# A minibinder for a Streptomyces SCO0607 family lipoprotein

The binder covered a surface made largely of loops and short strands on a SCO0607 family lipoprotein from an unclassified Streptomyces. The target sequence may represent a single domain of that protein, and the binder was a helical chain of 79 residues.

Target sequence: MKDAICRGGEYPVMTVGGTGSACVSDGKPPPEGFTRYPDGKVPEHVDDSWDVYWRTHTLDDKGTIIDAPAPR

Starting binder: SSEIYNAYKAFKAGEISYRSFRNFLLNFFRQNPGNYDEALKYLSQRELEEILREIKKKLSKRSDRRVRKIIEKALKRLQ

Folding the sequences together gives this model.
């Protein structure tokens, strides 16, 4: 499947401390509560290896990769 | 503040598109299906109903069945 995470002209961001993601227009900063994915670990297509990885991992406030919060 | 609040705030400020916000909620509820209550802290009942109906339309896979049932139950409670 060839579903891109974001459309052209957008870049992906992730929730700090959670598993959410969004797409932000190029040229705008990540919104509050979001950050860019670490270089080399950026998902590009739905269900690619990094997309799957970030379902169980997140970043803490210091930018350290930690386990994502447990599902509820 | 919660992930949902931050995403909603970004959407209302025009920082992310409606499509991106809808996909955020879809993915969030796939990972956290019991957490639709948190959305009610920040969204009106009407706004949440509209978004949940759009998410439900996207939950067509068999693997989405559990999440779809939770969304359907939430919609019934909001009516």
């Amino acid at each position: 499947m060839k579903d891109a995470i974001c459309r052209g002209g957008e870049y992906p961001v992730m929730t700090v401390g959670g598993t959410g993601s969004a797409c932000v227009s190029d040229g705008k900063p990540p919104p509050e509560g979001f950050t860019r994915y670490p270089d080399g670990k950026v998902p590009e297509h739905v269900d690619d290896s990094w997309d799957v990885y970030w379902r169980t991992h997140t970043l803490d406030d210091k930018g350290t990769i930690i386990d994502a919060p447990a599902p509820r | 503040s919660s992930e949902i609040y931050n995403a909603y705030k970004a959407f209302k400020a025009g920082e992310i598109s409606y499509r991106s916000f809808r996909n955020f909620l879809l993915n969030f509820f796939r990972q956290n299906p019991g957490n639709y209550d948190e959305a009610l802290k920040y969204l009106s009942q009407r706004e949440l109903e509209e978004i949940l109906r759009e998410i439900k339309k996207k939950l067509s896979k068999r693997s989405d069945r559990r999440v779809r049932k939770i969304i359907e139950k939430a919609l019934k409670r909001l009516q």

In the starting model, binder helices 1 and 2 lay across the target's glycine-rich stretch from Thr15 to Gly20, the strand from Ser21 to Cys23, and the loop from Pro31 to Phe34. Target Arg7, Glu10, Arg55 and Arg72 were also within reach.

All structures and effects described here were predicted by computation, and no binding was measured. Each mutant was built on the current lead, initially the starting binder, and compared with it.

## 1. N35H

The binder was modified through N35H, and its predicted affinity held steady. In binder helix 3, histidine rested against target Arg72 as asparagine had, while binder Gln31 lost touch with target Arg55. The ring appeared to offer nothing new, and the replacement was not kept.

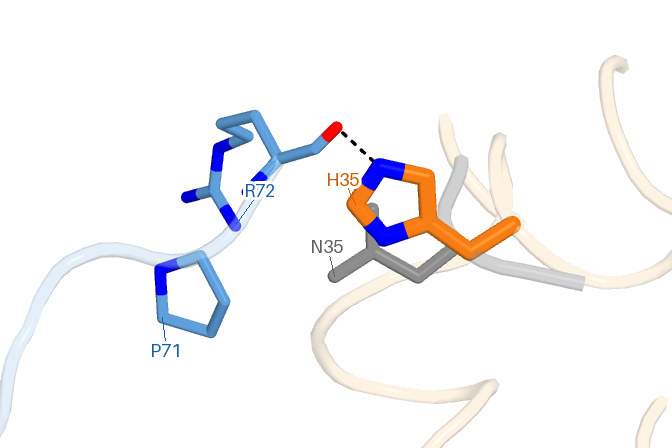
N35H near target Pro71 and Arg72, with the old side chain in gray, the new one in orange and target residues in blue. These views use one predicted model apiece and draw its polar contacts as dashes; a bond that most other predictions lack is treated as absent in the text.

## 2. G34K

G34K, placed in the current lead, shifted predicted binding favorably. Both glycine and lysine at this helix 3 position only grazed target Arg72, but binder Asn32 gained a hydrogen bond to the Arg72 backbone. Lysine favors a helix more than glycine does, so it may have steadied this segment. The mutant became the current lead.

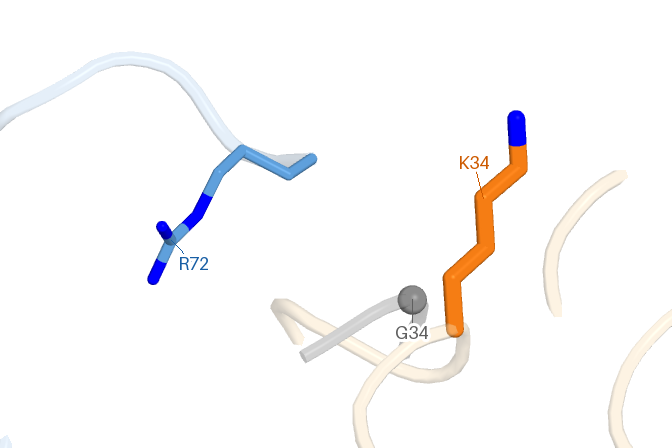
G34K beside target Arg72.

## 3. F24Y

With F24Y, the binder likely ranked far below the current lead. Phe24, in binder helix 2, had lain against target Gly20, Ser21 and Phe34. Tyrosine lost the Ser21 contact, and a new salt bridge between binder Glu3 and target Arg72 did not compensate. The added hydroxyl probably fitted poorly in a close-packed site where it found no hydrogen-bond partner on the target. Phe24 stayed.

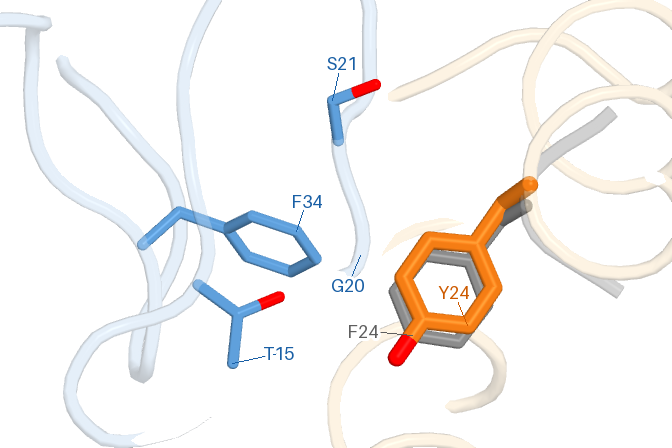
F24Y among target Thr15, Gly20, Ser21 and Phe34.

## 4. N6K

The next modification was N6K, and predicted affinity fell sharply. Asn6, in binder helix 1, had brushed target Glu32, Gly33 and Phe34. Lysine leaned on Gly33 but formed no salt bridge with Glu32. Binder Glu3 gained a hydrogen bond to target Thr15 and binder Arg19 a salt bridge to target Glu10, while binder Asn32 lost its bond to target Arg72. These contacts did not explain so large a drop, though an unpaired charge may have been costly. The mutant was dropped.

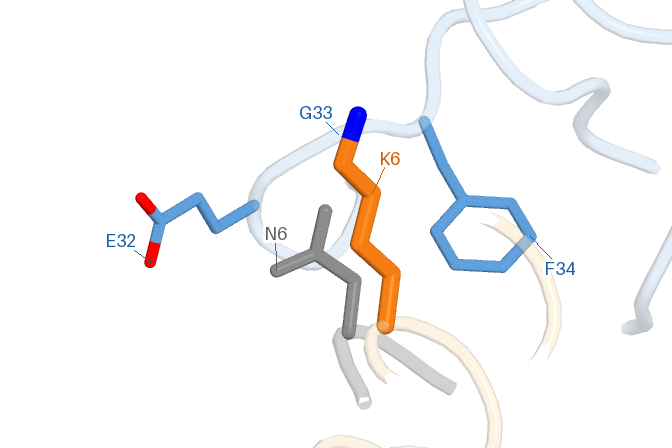
N6K near target Glu32, Gly33 and Phe34.

## 5. N6L

Introducing N6L moved modelled binding in a favorable direction. Like lysine, leucine settled against target Gly33, with the same gain of the Glu3 hydrogen bond and loss of the Asn32 one. Binder Phe24 also reached target Thr15. Such similar contacts with opposite outcomes suggested that side-chain chemistry mattered, with a nonpolar group suiting the surface around target Gly33 and Phe34. Leu6 was carried forward.

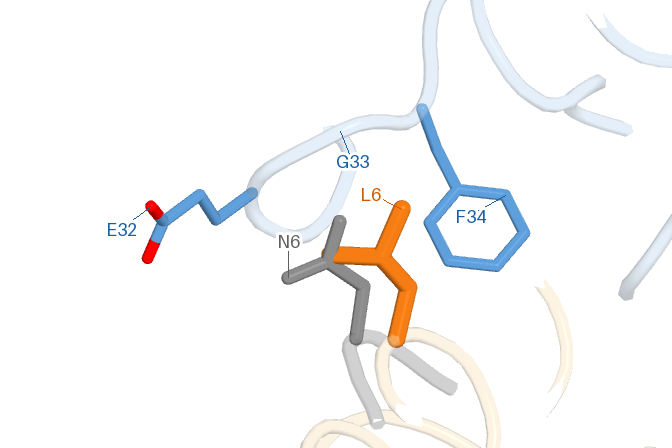
N6L near target Glu32, Gly33 and Phe34.

## 6. A7Y

With A7Y, the binder was predicted to rank well beneath the current lead. Ala7, in binder helix 1, had only skimmed target Phe34. Tyrosine pressed against target Gly20, Ser21 and Phe34 and hydrogen-bonded to the Ser21 backbone, while binder Ser20 gained contact with target Ala22. However, binder Phe24 lost its hold on target Thr15, Gly20 and Ser21. The new ring seemed to compete for the space that Phe24 needed, and alanine was retained.

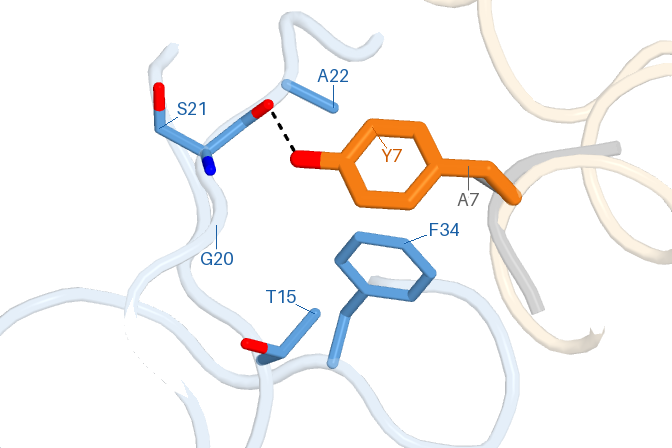
A7Y with target Thr15, Gly20, Ser21, Ala22 and Phe34.

## 7. N27R

When the binder was altered by N27R, its computed affinity rose. Asn27, in binder helix 2, had made only glancing contact with target Ser21. Arginine hydrogen-bonded to that serine and formed a salt bridge with target Asp51, and binder Gln31 gained a hydrogen bond to the backbone of target Arg55. Length and positive charge together probably let arginine reach a partner unavailable to asparagine. This mutant became the current lead.

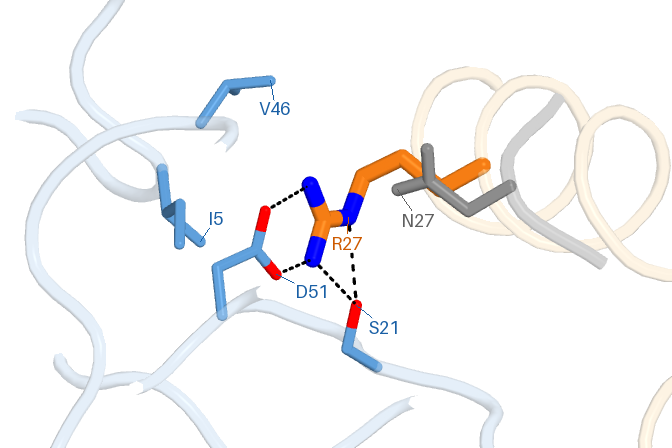
N27R with target Ile5, Ser21, Val46 and Asp51.

## 8. Y5K

Y5K, added to the current lead, shifted predicted binding unfavorably. Neither residue at this helix 1 position made lasting contact with the target. Binder Arg27 nevertheless rearranged, trading its hydrogen bond to target Ser21 for simple contact, bonding to the target Thr19 backbone and approaching the like-charged target Arg55. Tyr5 may have supported the binder's own fold, making the effect indirect. It was left in place.

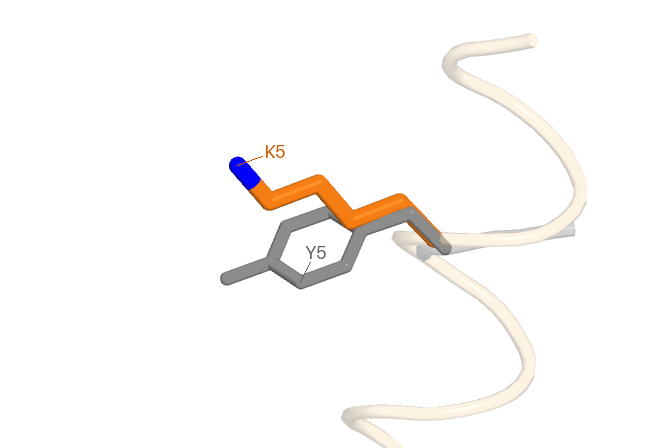
Y5K, with no target residue close enough to be drawn.

## 9. N32H

With N32H, the binder likely ranked alongside the current lead. Asn32, in the loop after binder helix 2, was again hydrogen-bonded to the backbone of target Arg72 in the lead. Histidine preserved that bond, added one to target Thr19 and lay against target Pro71. Binder Gln31 also bonded to Thr19, and binder Ser20 touched target Cys23. The extra contacts brought no predicted benefit, and the lead was unchanged.

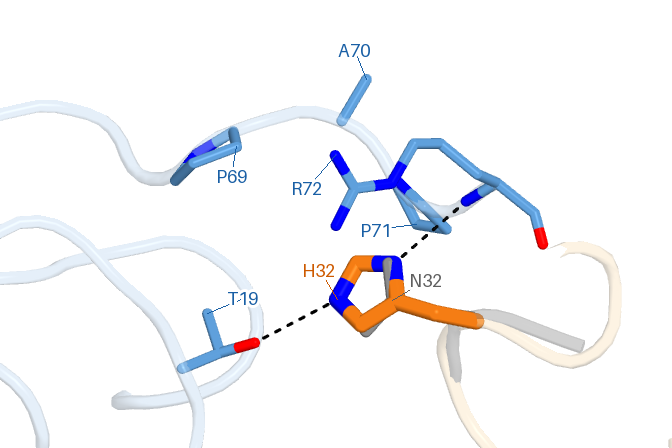
N32H between target Thr19 and the stretch from Pro69 to Arg72.

## 10. E3D+K9A+F28I+K34R

The binder was modified through E3D+K9A+F28I+K34R, and its predicted affinity fell. In helix 1, the shorter Asp3 kept the hydrogen bonds to target Thr15, Thr19 and Gly20 but no longer touched Gly18, and Ala9 gave up the salt bridge to target Glu32. Ile28, like phenylalanine, only grazed target Thr19 and Gly20. Arg34 lost the packing and backbone hydrogen bond that Lys34 had by then made with target Arg72. Binder Arg27 also lost its hydrogen bond to target Ser21. No single replacement could be blamed, and none was kept.

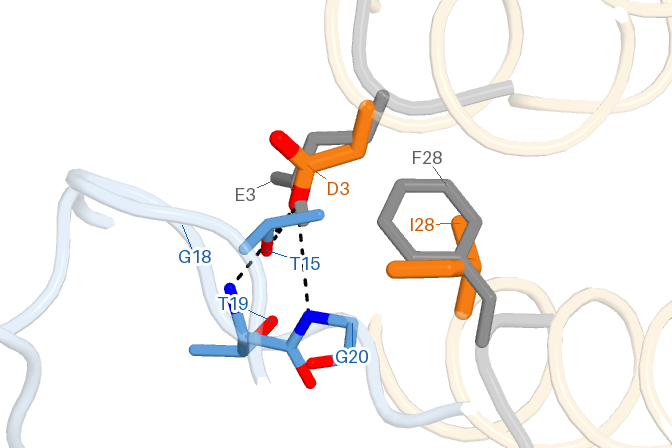
E3D and F28I near target Thr15, Gly18, Thr19 and Gly20.

## 11. N32H+N35E+E49I+E50D

Placing N32H+N35E+E49I+E50D in the current lead shifted computed binding favorably. Binder His32 again bonded to target Thr19 and the Arg72 backbone, and rested on Pro71 and Arg72. Glu35 turned a faint contact with Arg72 into close packing and a salt bridge, while binder Gln31 lost its bond to the target Arg55 backbone. Positions 49 and 50, in helix 4, had no steady target contact before or after.

Since N32H alone had been neutral, the new charge pair was a plausible contributor, but it was never tested separately. All four replacements were carried forward.

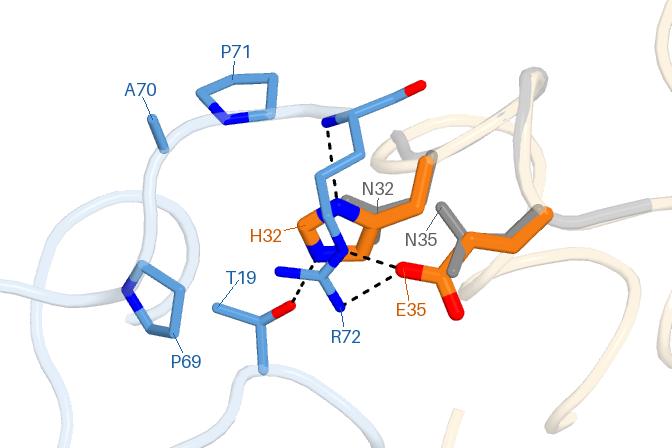
N32H and N35E with target Thr19 and Pro69 to Arg72.

## 12. E3Y+S20Y+H32Y+E35Q

With E3Y+S20Y+H32Y+E35Q, the binder likely ranked far below the current lead. The mutant could not be placed reliably on the target, so its contacts were unknown. In the lead, binder Glu3 and Glu35 both formed salt bridges with target Arg72, Ser20 bonded to the target Cys23 backbone, and His32 linked target Thr19 to Arg72. Removing both negative charges while adding bulky rings may have disrupted the fit, though the effects could not be separated. The set was discarded.

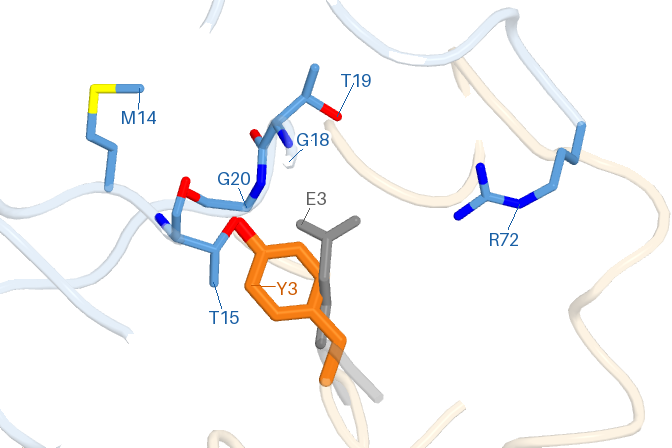
E3Y, with the mutant laid onto the earlier design's pose, near target Thr15, Gly18, Thr19, Gly20 and Arg72.

## 13. A10S

After modification by A10S, the binder's predicted affinity stayed about level. Serine in binder helix 1 sat against target Pro31 just as alanine had. Small size seemed sufficient here, with the hydroxyl adding little, and Ala10 remained.

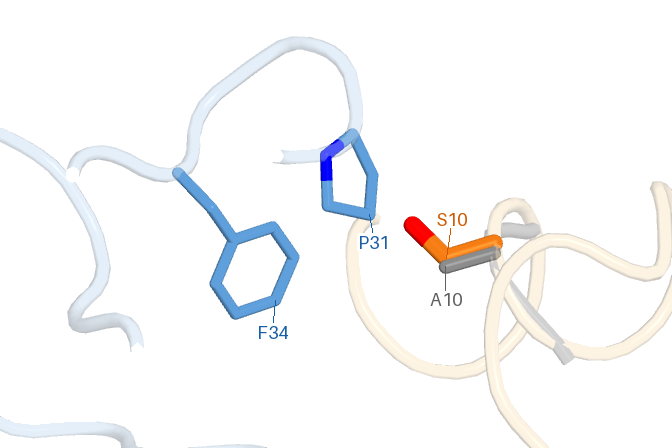
A10S beside target Pro31 and Phe34.

## 14. F24L

F24L, made in the current lead, moved modelled binding unfavorably. Leucine still touched target Gly20 and Phe34 but, like tyrosine, lost Ser21. Binder Leu6 parted from target Phe34, and binder Arg27 lost both its contact with target Ile5 and its hydrogen bond to Ser21. The smaller, branched side chain probably filled the site less well than a flat ring. With tyrosine also disfavored, both shape and a nonpolar tip appeared to matter, and Phe24 was kept.

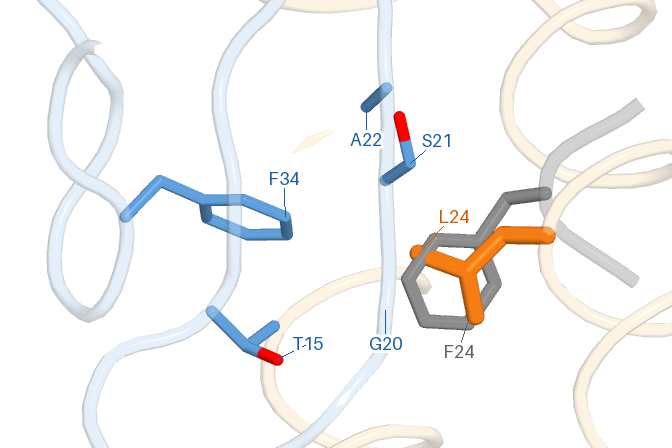
F24L among target Thr15, Gly20, Ser21, Ala22 and Phe34.

## 15. S20V

With S20V, the binder was expected to rank about level with the current lead. In binder helix 2, valine exchanged serine's hydrogen bond to the target Cys23 backbone for packing against Ala22 and Cys23. Binder Leu6, Ile16 and Arg27 lost contact with target Phe34, Ala22 and Ile5, respectively. Gains and losses apparently balanced, and serine stayed.

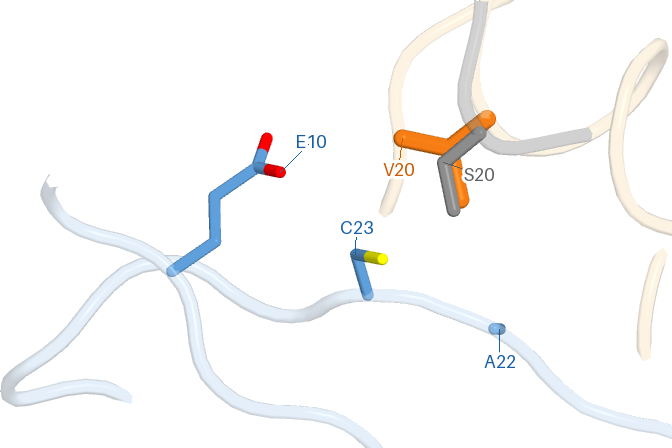
S20V near target Glu10, Ala22 and Cys23.

## 16. E3R+A7G+G14N+R27N

The binder was modified through E3R+A7G+G14N+R27N, and its predicted affinity fell steeply. Binder Arg3 still touched target Thr15 and Gly18 and bonded to the Thr19 backbone, but lost the hydrogen bonds to Thr15 and Gly20 and the salt bridge to Arg72. Gly7, like alanine, only skimmed target Phe34, while Asn14, in a binder loop, gained a backbone hydrogen bond with target Lys28. Asn27 gave up arginine's interactions with target Ile5, Ser21 and Asp51, and binder Phe24 slipped off Ser21.

Reverting position 27 undid an earlier predicted gain and probably contributed, but the other replacements were not isolated. None was adopted.

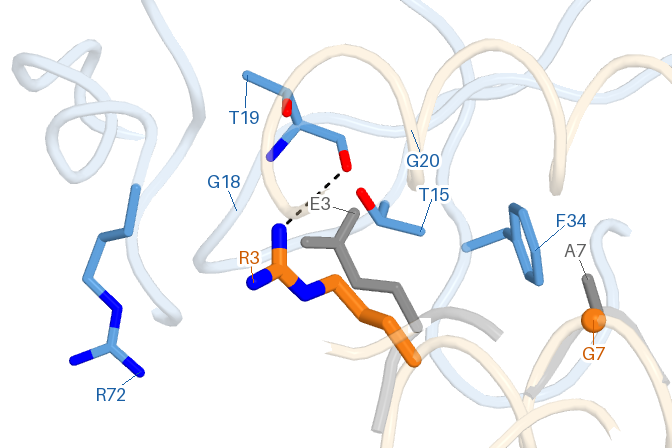
E3R and A7G near target Thr15, Gly18, Thr19, Gly20, Phe34 and Arg72.

## The final design

The best design overall was mutant 11, carrying N6L+N27R+N32H+G34K+N35E+E49I+E50D. It was predicted to bind far better than the starting binder, and its interface was modelled with confidence.

Final binder: SSEIYLAYKAFKAGEISYRSFRNFLLRFFRQHPKEYDEALKYLSQRELIDILREIKKKLSKRSDRRVRKIIEKALKRLQ

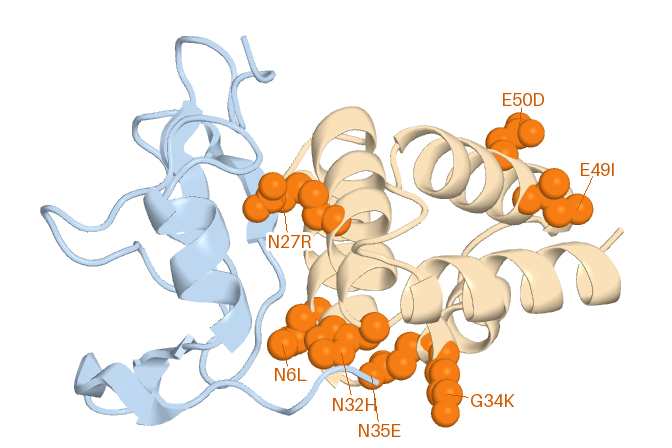
The whole final complex, with the target in pale blue, the binder in pale orange and the side chains that differ from the start as orange spheres.

## What the predictions favored

At the center, the predictions favored phenylalanine at binder position 24, against target Gly20, Ser21 and Phe34. They also favored a small residue at position 7 to leave it room, and nonpolar leucine at position 6 over target Gly33 and Phe34. At position 27, a long, positively charged arginine was preferred, reaching target Ser21 and Asp51.

Around target Arg72, the best model combined Lys34, which was beneficial on its own, with His32, Glu35 and Glu3, the last also hydrogen-bonding to target Thr15, Thr19 and Gly20. The case for those two acidic residues rested on their contacts and on combined mutants, as did that for binder Lys9 opposite target Glu32. Positions 10 and 20 were more forgiving, accepting serine and valine, respectively.

The predictions argued against tyrosine or leucine at position 24, a bulky ring at position 7, lysine at position 6, and replacing Tyr5 with lysine even though it made no steady contact with the target. New contacts alone did not ensure better predicted binding, especially when they came at the expense of Phe24.